Designing a minibinder for a DUF3253 protein

The target is a DUF3253 domain-containing protein from Alphaproteobacteria.

Target sequence: MSAEEAAILALIDTSHKGRTIDPTQVARAVYQGDQPDGWRRCLPAVRQAAIHLARTGQISIYRKGKPIDPNGFKGVYRLGKPVAMPDIQGAEPDADDGER

Starting binder sequence: SPEEEEILDDDLRDLVQFLKDNLEYLEGKTPEQIIEMFEQYWKNQILAQLEIVKNNPEKFEKDKKDMELTMEVLRKNKDKLIEKIEEFYKKLQ

Folding the sequences together gives this model.
């Protein structure tokens, strides 16, 4: 388990019921340097850790307040407790997968 | 357009969450300064995604294009972002 994965799980566990957390919070938590903006270099690793945890069902990745498919999402996101993936079901014409 | 209206609605929701998460960090900032910080927050996430997909040229270009549209909508709607920020702080009182 990477430091990023551990930090994600800890922050979700200590968050208020039903709230999601921001990956910036994770990046700041794992950054051990002393540069004011150094935590930004942790964001790719945090994103990959989030994707891995979501693929294994340990968390869910959220956008627009809804859980999303961890494979191929773009942009800002939040992290939260795992849920079933209701927004992916229904074999929609695939607005998410087809979003360019 | 309808697509840009949906993007703006999402941006405004993201902005409110950003304000909630960063209250202490935003102390003393003007709405314009807050918008700049929010735009940098978005840009940081774009760069993180592009780093992850840097070895997949098709996905890199698709993701870059999609995410830059969000930034364009933010820039076009600065007045609405200011209004939302002012509404947020009014409710805190």
């Amino acid at each position: 388990m990477s430091a990023e994965e551990a930090a994600i799980l800890a922050l979700i566990d200590t968050s208020h019921k039903g709230r999601t957390i921001d990956p910036t919070q994770v990046a700041r938590a794992v950054y051990q340097g002393d540069q004011p903006d150094g935590w930004r270099r942790c964001l790719p690793a945090v994103r990959q850790a989030a994707i891995h945890l979501a693929r294994t069902g340990q968390i869910s990745i959220y956008r627009k307040g809804k859980p999303i498919d961890p494979n191929g999402f773009k942009g800002v996101y939040r992290l939260g407790k795992p849920v079933a993936m209701p927004d992916i079901q229904g074999a929609e014409p695939d607005a998410d997968d087809g979003e360019r | 357009s309808p697509e840009e209206e949906e993007i703006l609605d999402d941006d405004l929701r993201d902005l409110v969450q950003f304000l909630k998460d960063n209250l202490e960090y935003l102390e003393g900032k003007t709405p314009e300064q807050i918008i700049e910080m929010f735009e940098q927050y978005w840009k940081n996430q774009i760069l993180a995604q592009l780093e992850i997909v840097k070895n997949n040229p098709e996905k890199f270009e698709k993701d870059k294009k999609d995410m830059e549209l969000t930034m364009e909508v933010l820039r076009k709607n600065k007045d609405k972002l200011i209004e939302k920020i002012e509404e947020f702080y009014k409710k805190l009182q």

Every structure and binding outcome described here is a computed prediction, not a measurement.

Problem 1. The starting binder is the incumbent, the design to beat. Its Trp42, in helix 2, rests against the target's Gly75 and Val76. What does W42M do?

Solution. By the model, this design is far less likely to bind, and it is dropped. No reliable binding pose emerges. Flexible methionine may be a poor substitute for a more rigid side chain beside this target loop.

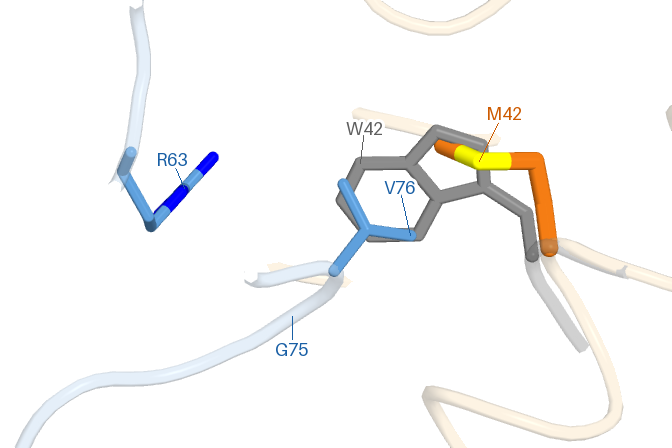
W42M overlaid on the incumbent's pose, with the old side chain gray, the new one orange and target Arg63, Gly75 and Val76 blue. Throughout, dashed lines are the polar contacts of just the one model drawn; the description keeps to bonds found in a majority of the models.

Problem 2. The binder's Ile46, also in helix 2, makes no consistent contact with the target. How does I46H fare?

Solution. The predicted chance of binding is about the same, so the incumbent stays. Histidine reaches the target's Gly75, but that contact apparently adds little.

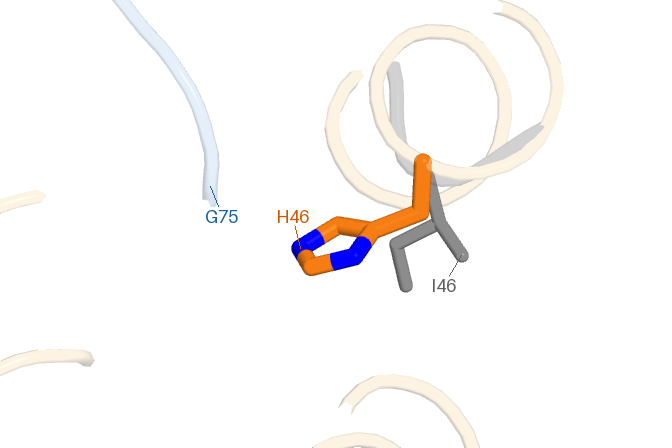
I46H beside target Gly75.

Problem 3. Binder Ile52, in helix 2, lies against target Arg47 and Gln48, while binder Lys62, in helix 3, sits near the similarly charged target Lys74. What follows from I52M/K62D?

Solution. Binding becomes much less likely in the model, and both mutations are discarded. The binder cannot be placed with confidence. Aspartate should relieve the charge repulsion, which casts suspicion on the methionine, but the pair does not separate their effects.

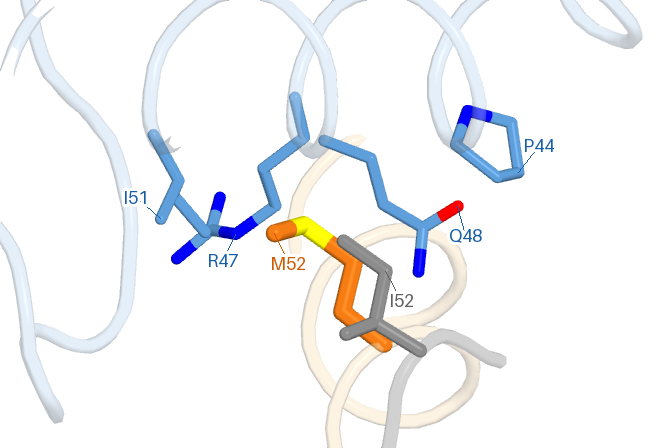
I52M overlaid on the incumbent's pose, near target Pro44, Arg47 and Gln48.

Problem 4. Ala48, in binder helix 2, nestles against Leu43 and Pro44 of a target helix. What is the effect of A48F?

Solution. The model makes this design far less likely to bind, and the incumbent holds. No dependable complex forms. Alanine's methyl group lets helices approach closely, and a phenyl ring probably does not fit.

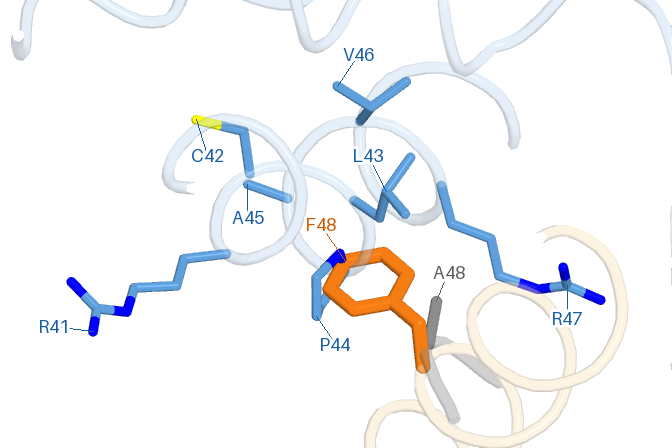
A48F overlaid on the incumbent's pose, among target residues including Leu43, Pro44 and Arg47.

Problem 5. In binder helix 1, Arg13 grazes target Lys64 and Tyr25 leans on target Arg28. How does R13D/Y25E compare?

Solution. It is far more likely to bind, by the model, and becomes the incumbent. Binder Asp13 lies against target Lys64 in a salt bridge, while binder Glu25 has no lasting target contact. Replacing a positive charge with a negative one beside lysine plausibly explains the gain, though neither mutation is tested alone.

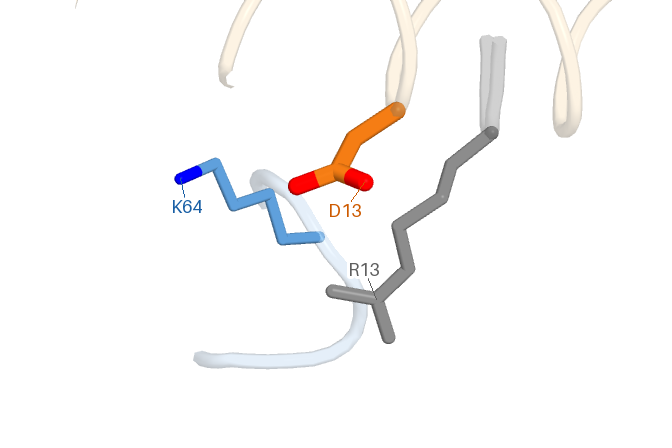
R13D beside target Lys64.

Problem 6. In helix 2 of this incumbent, Asn44 touches target Arg40 and Leu43, and Ile52 touches target Pro44, Arg47 and Gln48. What happens with N44I/I52S?

Solution. The predicted likelihood of binding falls sharply, and neither mutation is kept. The pose is uncertain. Serine gives up isoleucine's nonpolar surface, and a branched hydrocarbon at binder position 44 may also fit badly.

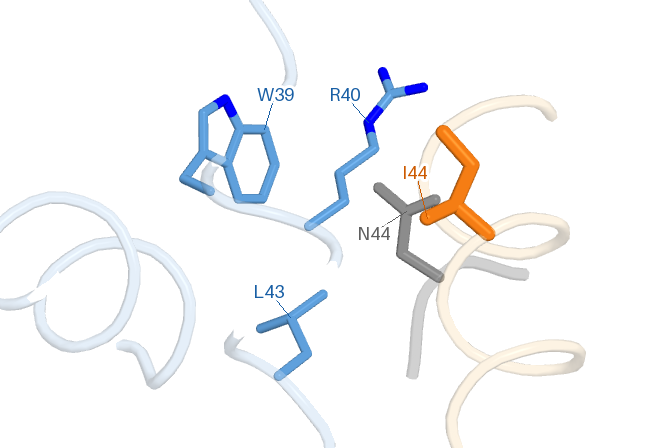
N44I overlaid on the incumbent's pose, near target Trp39, Arg40 and Leu43.

Problem 7. N44L/I52S replaces the same binder residues, now putting leucine where asparagine meets target Arg40 and Leu43. What is the result?

Solution. This design is also much less likely to bind than the incumbent, by the model, and is set aside. Again there is no trustworthy pose. Leucine suits helices well, so the shared serine is a reasonable suspect, although both designs also lose the asparagine.

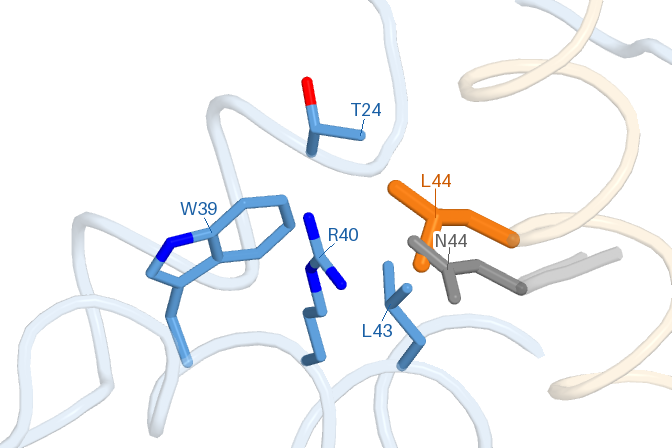
N44L with target Thr24, Trp39, Arg40 and Leu43.

Problem 8. Asp21, in binder helix 1, forms a salt bridge with target Arg78 but lies near the negative target Asp22. Binder Ile52 still meets target Pro44, Arg47 and Gln48. What does D21P/I52T do?

Solution. The model finds binding far less likely, leaving the incumbent in place. Proline touches target Arg78 without the salt bridge, threonine keeps target Pro44 and Arg47 but loses Gln48, and binder Gln45 slips off target Val76. Proline may distort helix 1, and threonine offers less nonpolar surface, so either could contribute.

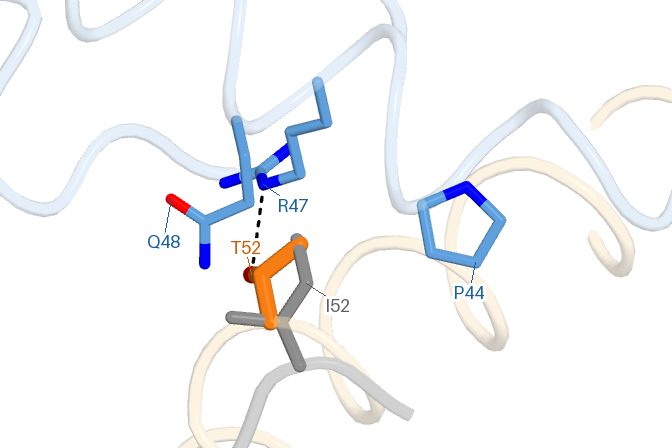
I52T with target Pro44, Arg47 and Gln48.

Problem 9. Binder Trp42 still covers target Gly75 and Val76. How does W42V fare?

Solution. The design is more likely to bind, according to the model, and W42V is carried forward. Valine only brushes target Val76, so the contacts do not explain the gain. A compact, constrained side chain may suit this spot better than methionine, though that was tried in an earlier incumbent.

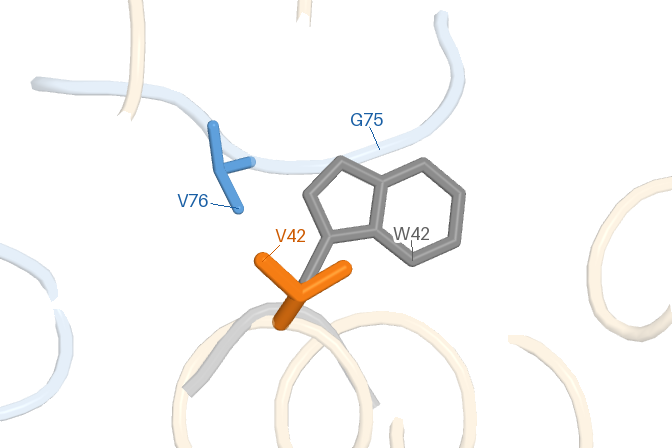
W42V beside target Gly75 and Val76.

Problem 10. A48K puts a long, positive side chain where binder Ala48 meets target Leu43 and Pro44. What follows?

Solution. Modelled binding is far less likely, so alanine stays. The binder finds no convincing position. Despite its flexibility, lysine probably crowds the site as phenylalanine would, and it brings charge to a nonpolar patch.

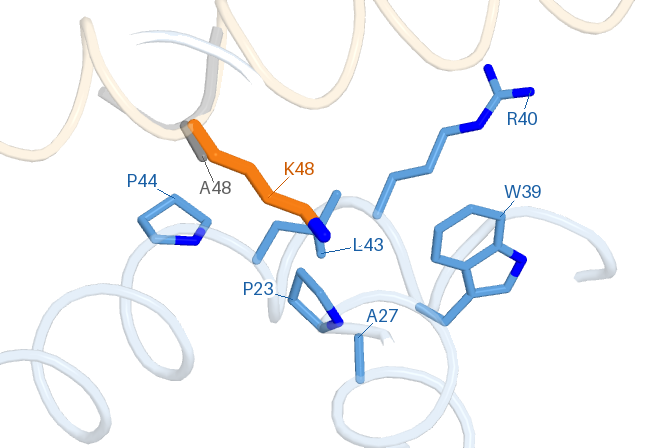
A48K overlaid on the incumbent's pose, near target Trp39, Arg40, Leu43 and Pro44.

Problem 11. Gln17, in binder helix 1, lies along target Arg78, and binder Ile52 spans target Pro44, Arg47 and Gln48. What comes of Q17A/I52N?

Solution. By the model, the pair leaves the design much less likely to bind, and it is rejected. Alanine leaves target Arg78 and only skims target Lys64, while binder Asp21 settles against that arginine. Asparagine hydrogen-bonds to the backbone of target Pro44 and touches Pro44 and Gln48, but loses Arg47. The hydrogen bond seemingly cannot repay the lost packing.

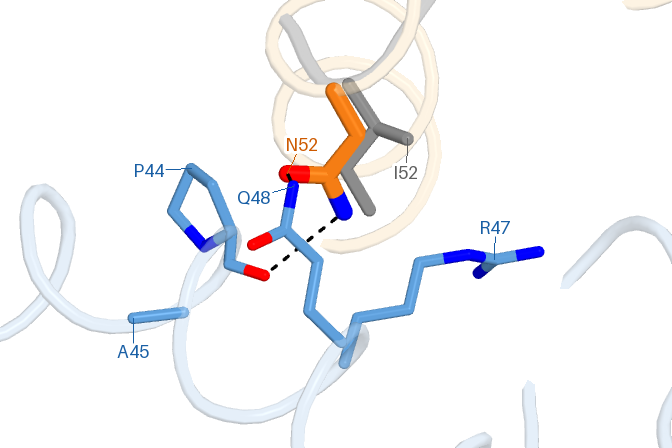
I52N with target Pro44, Ala45, Arg47 and Gln48.

Problem 12. Glu51, in binder helix 2, touches target Pro44. What does the charge reversal E51R do?

Solution. The design is less likely to bind in the model, and glutamate is retained. Arginine still touches target Pro44, and binder Gln45 gains contact with target Tyr77, so lost packing is not the evident cause. A positive charge may be unwelcome beside this arginine-rich target helix.

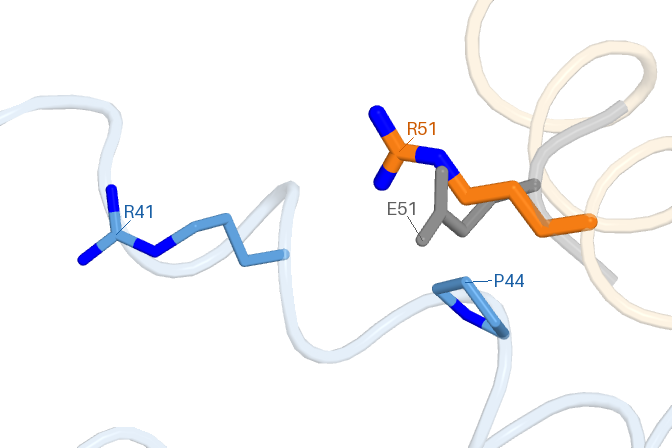
E51R beside target Arg41 and Pro44.

Problem 13. Tyr41, in binder helix 2, hydrogen-bonds to target Asp22 and presses against both that residue and target Val76. Binder Ile52 sits on target Pro44, Arg47 and Gln48. How does Y41I/I52Q compare?

Solution. It is predicted to be far less likely to bind, and the incumbent stands. No pose is well supported. Isoleucine cannot supply tyrosine's hydrogen bond, and glutamine makes a nonpolar position polar, so either mutation could be responsible.

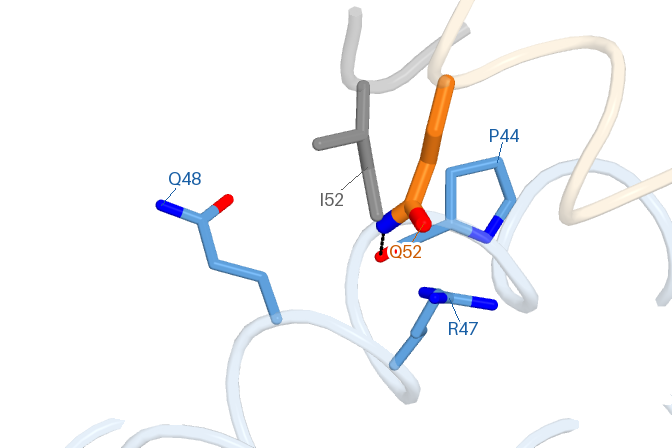
I52Q with target Pro44, Arg47 and Gln48.

Problem 14. Binder Ala48 remains tucked against target Leu43 and Pro44. What happens with A48R?

Solution. The modelled chance of binding drops steeply, and the mutation is dropped. The complex has no reliable arrangement. With phenylalanine, lysine and arginine each failing alone, excess size is the simplest common explanation.

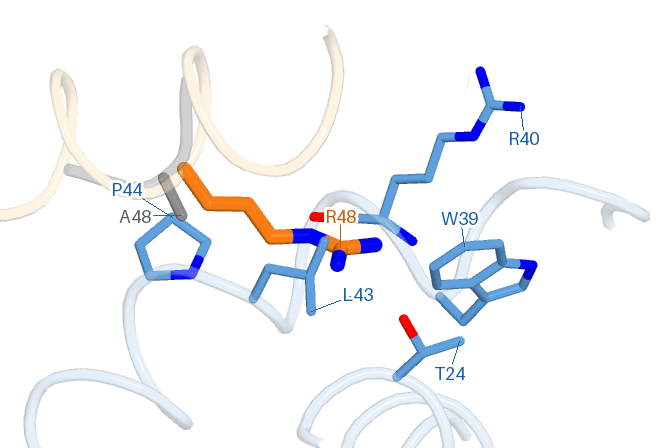
A48R overlaid on the incumbent's pose, near target Trp39, Arg40, Leu43 and Pro44.

Problem 15. Gln45, in binder helix 2, contacts target Val76. What is the effect of Q45F?

Solution. Binding is more likely, by the model, and this design takes over as incumbent. The ring fits against target Pro23, Thr24, Gly75, Val76 and Tyr77, and binder Tyr41 now reaches target Thr24 too. Phenylalanine appears to fill a largely nonpolar hollow between a target helix and loop that glutamine leaves mostly empty.

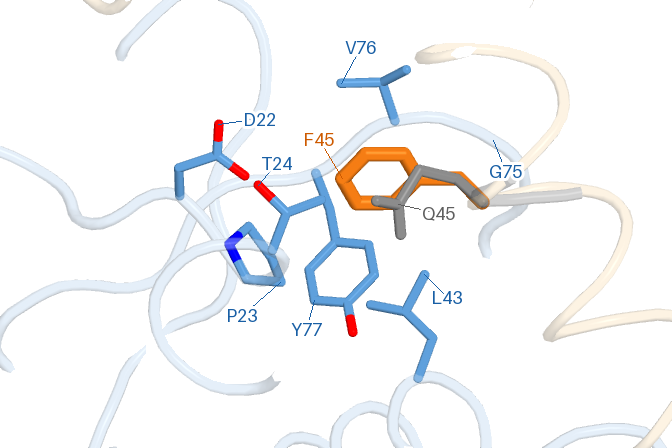
Q45F among target residues including Pro23, Thr24, Gly75, Val76 and Tyr77.

Problem 16. Binder Ile46 now lightly touches target Gly75, and binder Ala48 adjoins target Leu43 and Pro44. What does I46L/A48M do?

Solution. The model rates it much less likely to bind, so neither mutation survives. Its placement on the target is unresolved. Methionine probably overfills the alanine site like the other large residues, though a cost from leucine cannot be excluded.

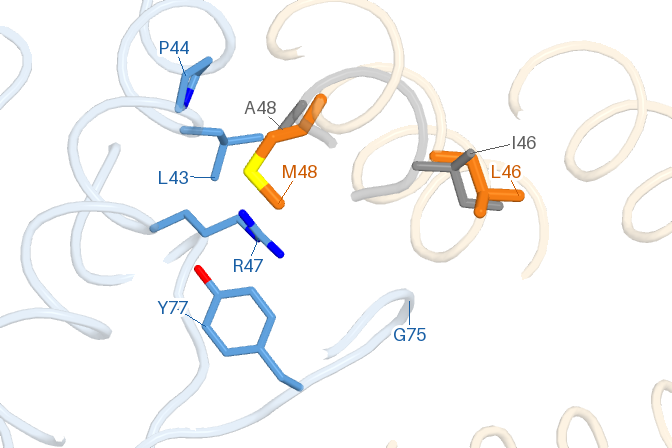
I46L/A48M with target Leu43, Pro44, Arg47, Gly75 and Tyr77.

Problem 17. Binder Gln17 rests on target Arg78, and binder Ile46 just reaches target Gly75. How does Q17Y/I46H fare?

Solution. This design is more likely to bind, by the model, and both mutations enter the incumbent. Tyrosine lies against target Arg78 and histidine against target Gly75. Binder Asp10 gains contact with target Arg63, while binder Asp13 loses its salt bridge to target Lys64. Aromatic rings pair well with arginine, and I46H alone changes little in the starting binder, so tyrosine may matter more, but it is never isolated.

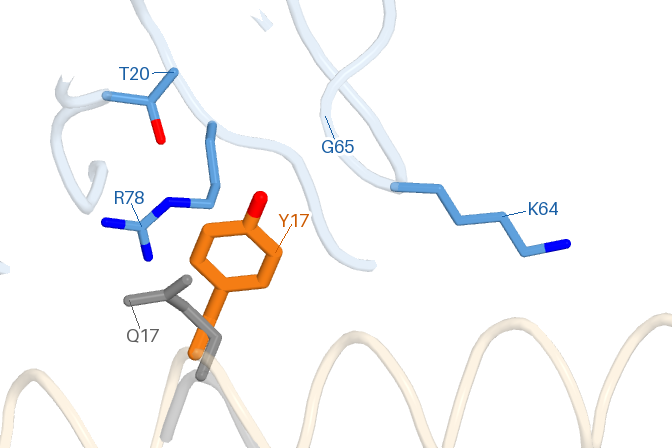
Q17Y with target Thr20, Lys64, Gly65 and Arg78.

Problem 18. In binder helix 2, Gln49 touches and hydrogen-bonds to target Arg47, and Glu51 meets target Pro44. What follows from Q49D/E51W?

Solution. The design is about as likely to bind as the incumbent, by the model, and is not adopted. Aspartate forms a salt bridge with target Arg47, touches target Lys74 and hydrogen-bonds to the backbone of target Gly75. Tryptophan keeps the contact with target Pro44. The new polar contacts may only repay the cost of shedding water, or the mutations may offset each other.

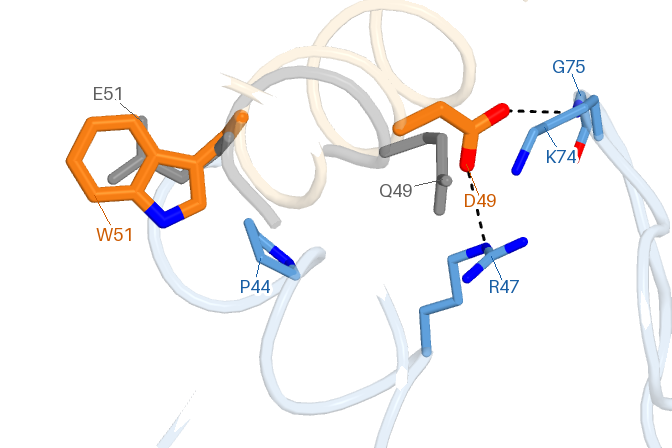
Q49D/E51W with target Pro44, Arg47, Lys74 and Gly75.

The best design overall is that of Problem 17, carrying R13D/Q17Y/Y25E/W42V/Q45F/I46H. Its interface is confidently predicted, and by the model it is far more likely to bind than the starting binder.

Final sequence: SPEEEEILDDDLDDLVYFLKDNLEELEGKTPEQIIEMFEQYVKNFHLAQLEIVKNNPEKFEKDKKDMELTMEVLRKNKDKLIEKIEEFYKKLQ

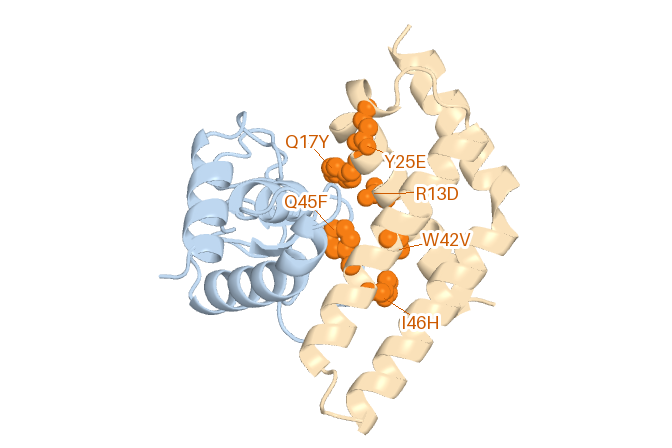
The final complex, with the target pale blue, the binder pale orange and side chains that differ from the start as orange spheres.

The predictions favor an interface built around binder helix 2. It has phenylalanine at 45 between target Pro23, Thr24 and the Gly75 to Tyr77 loop, small alanine at 48 against target Leu43 and Pro44, and compact valine at 42 beside target Val76. They also favor keeping binder Ile52 on target Pro44, Arg47 and Gln48, and binder Tyr41 hydrogen-bonded to target Asp22, although these residues are only ever replaced alongside another mutation.

Around that core, the favored binder meets the target's positive residues with acidic ones: Asp9 and Asp10 pair with target Lys64, Asp14 with target Arg63, Asp21 with target Arg78, and Asp66 with target Lys74. Binder Asp13 and Tyr17, each gained as part of a pair, lie against target Lys64 and Arg78 respectively. The predictions argue against bulk at binder position 48, methionine at 42 and arginine at 51, and, less certainly, against polar or flexible replacements at 52 and proline at 21.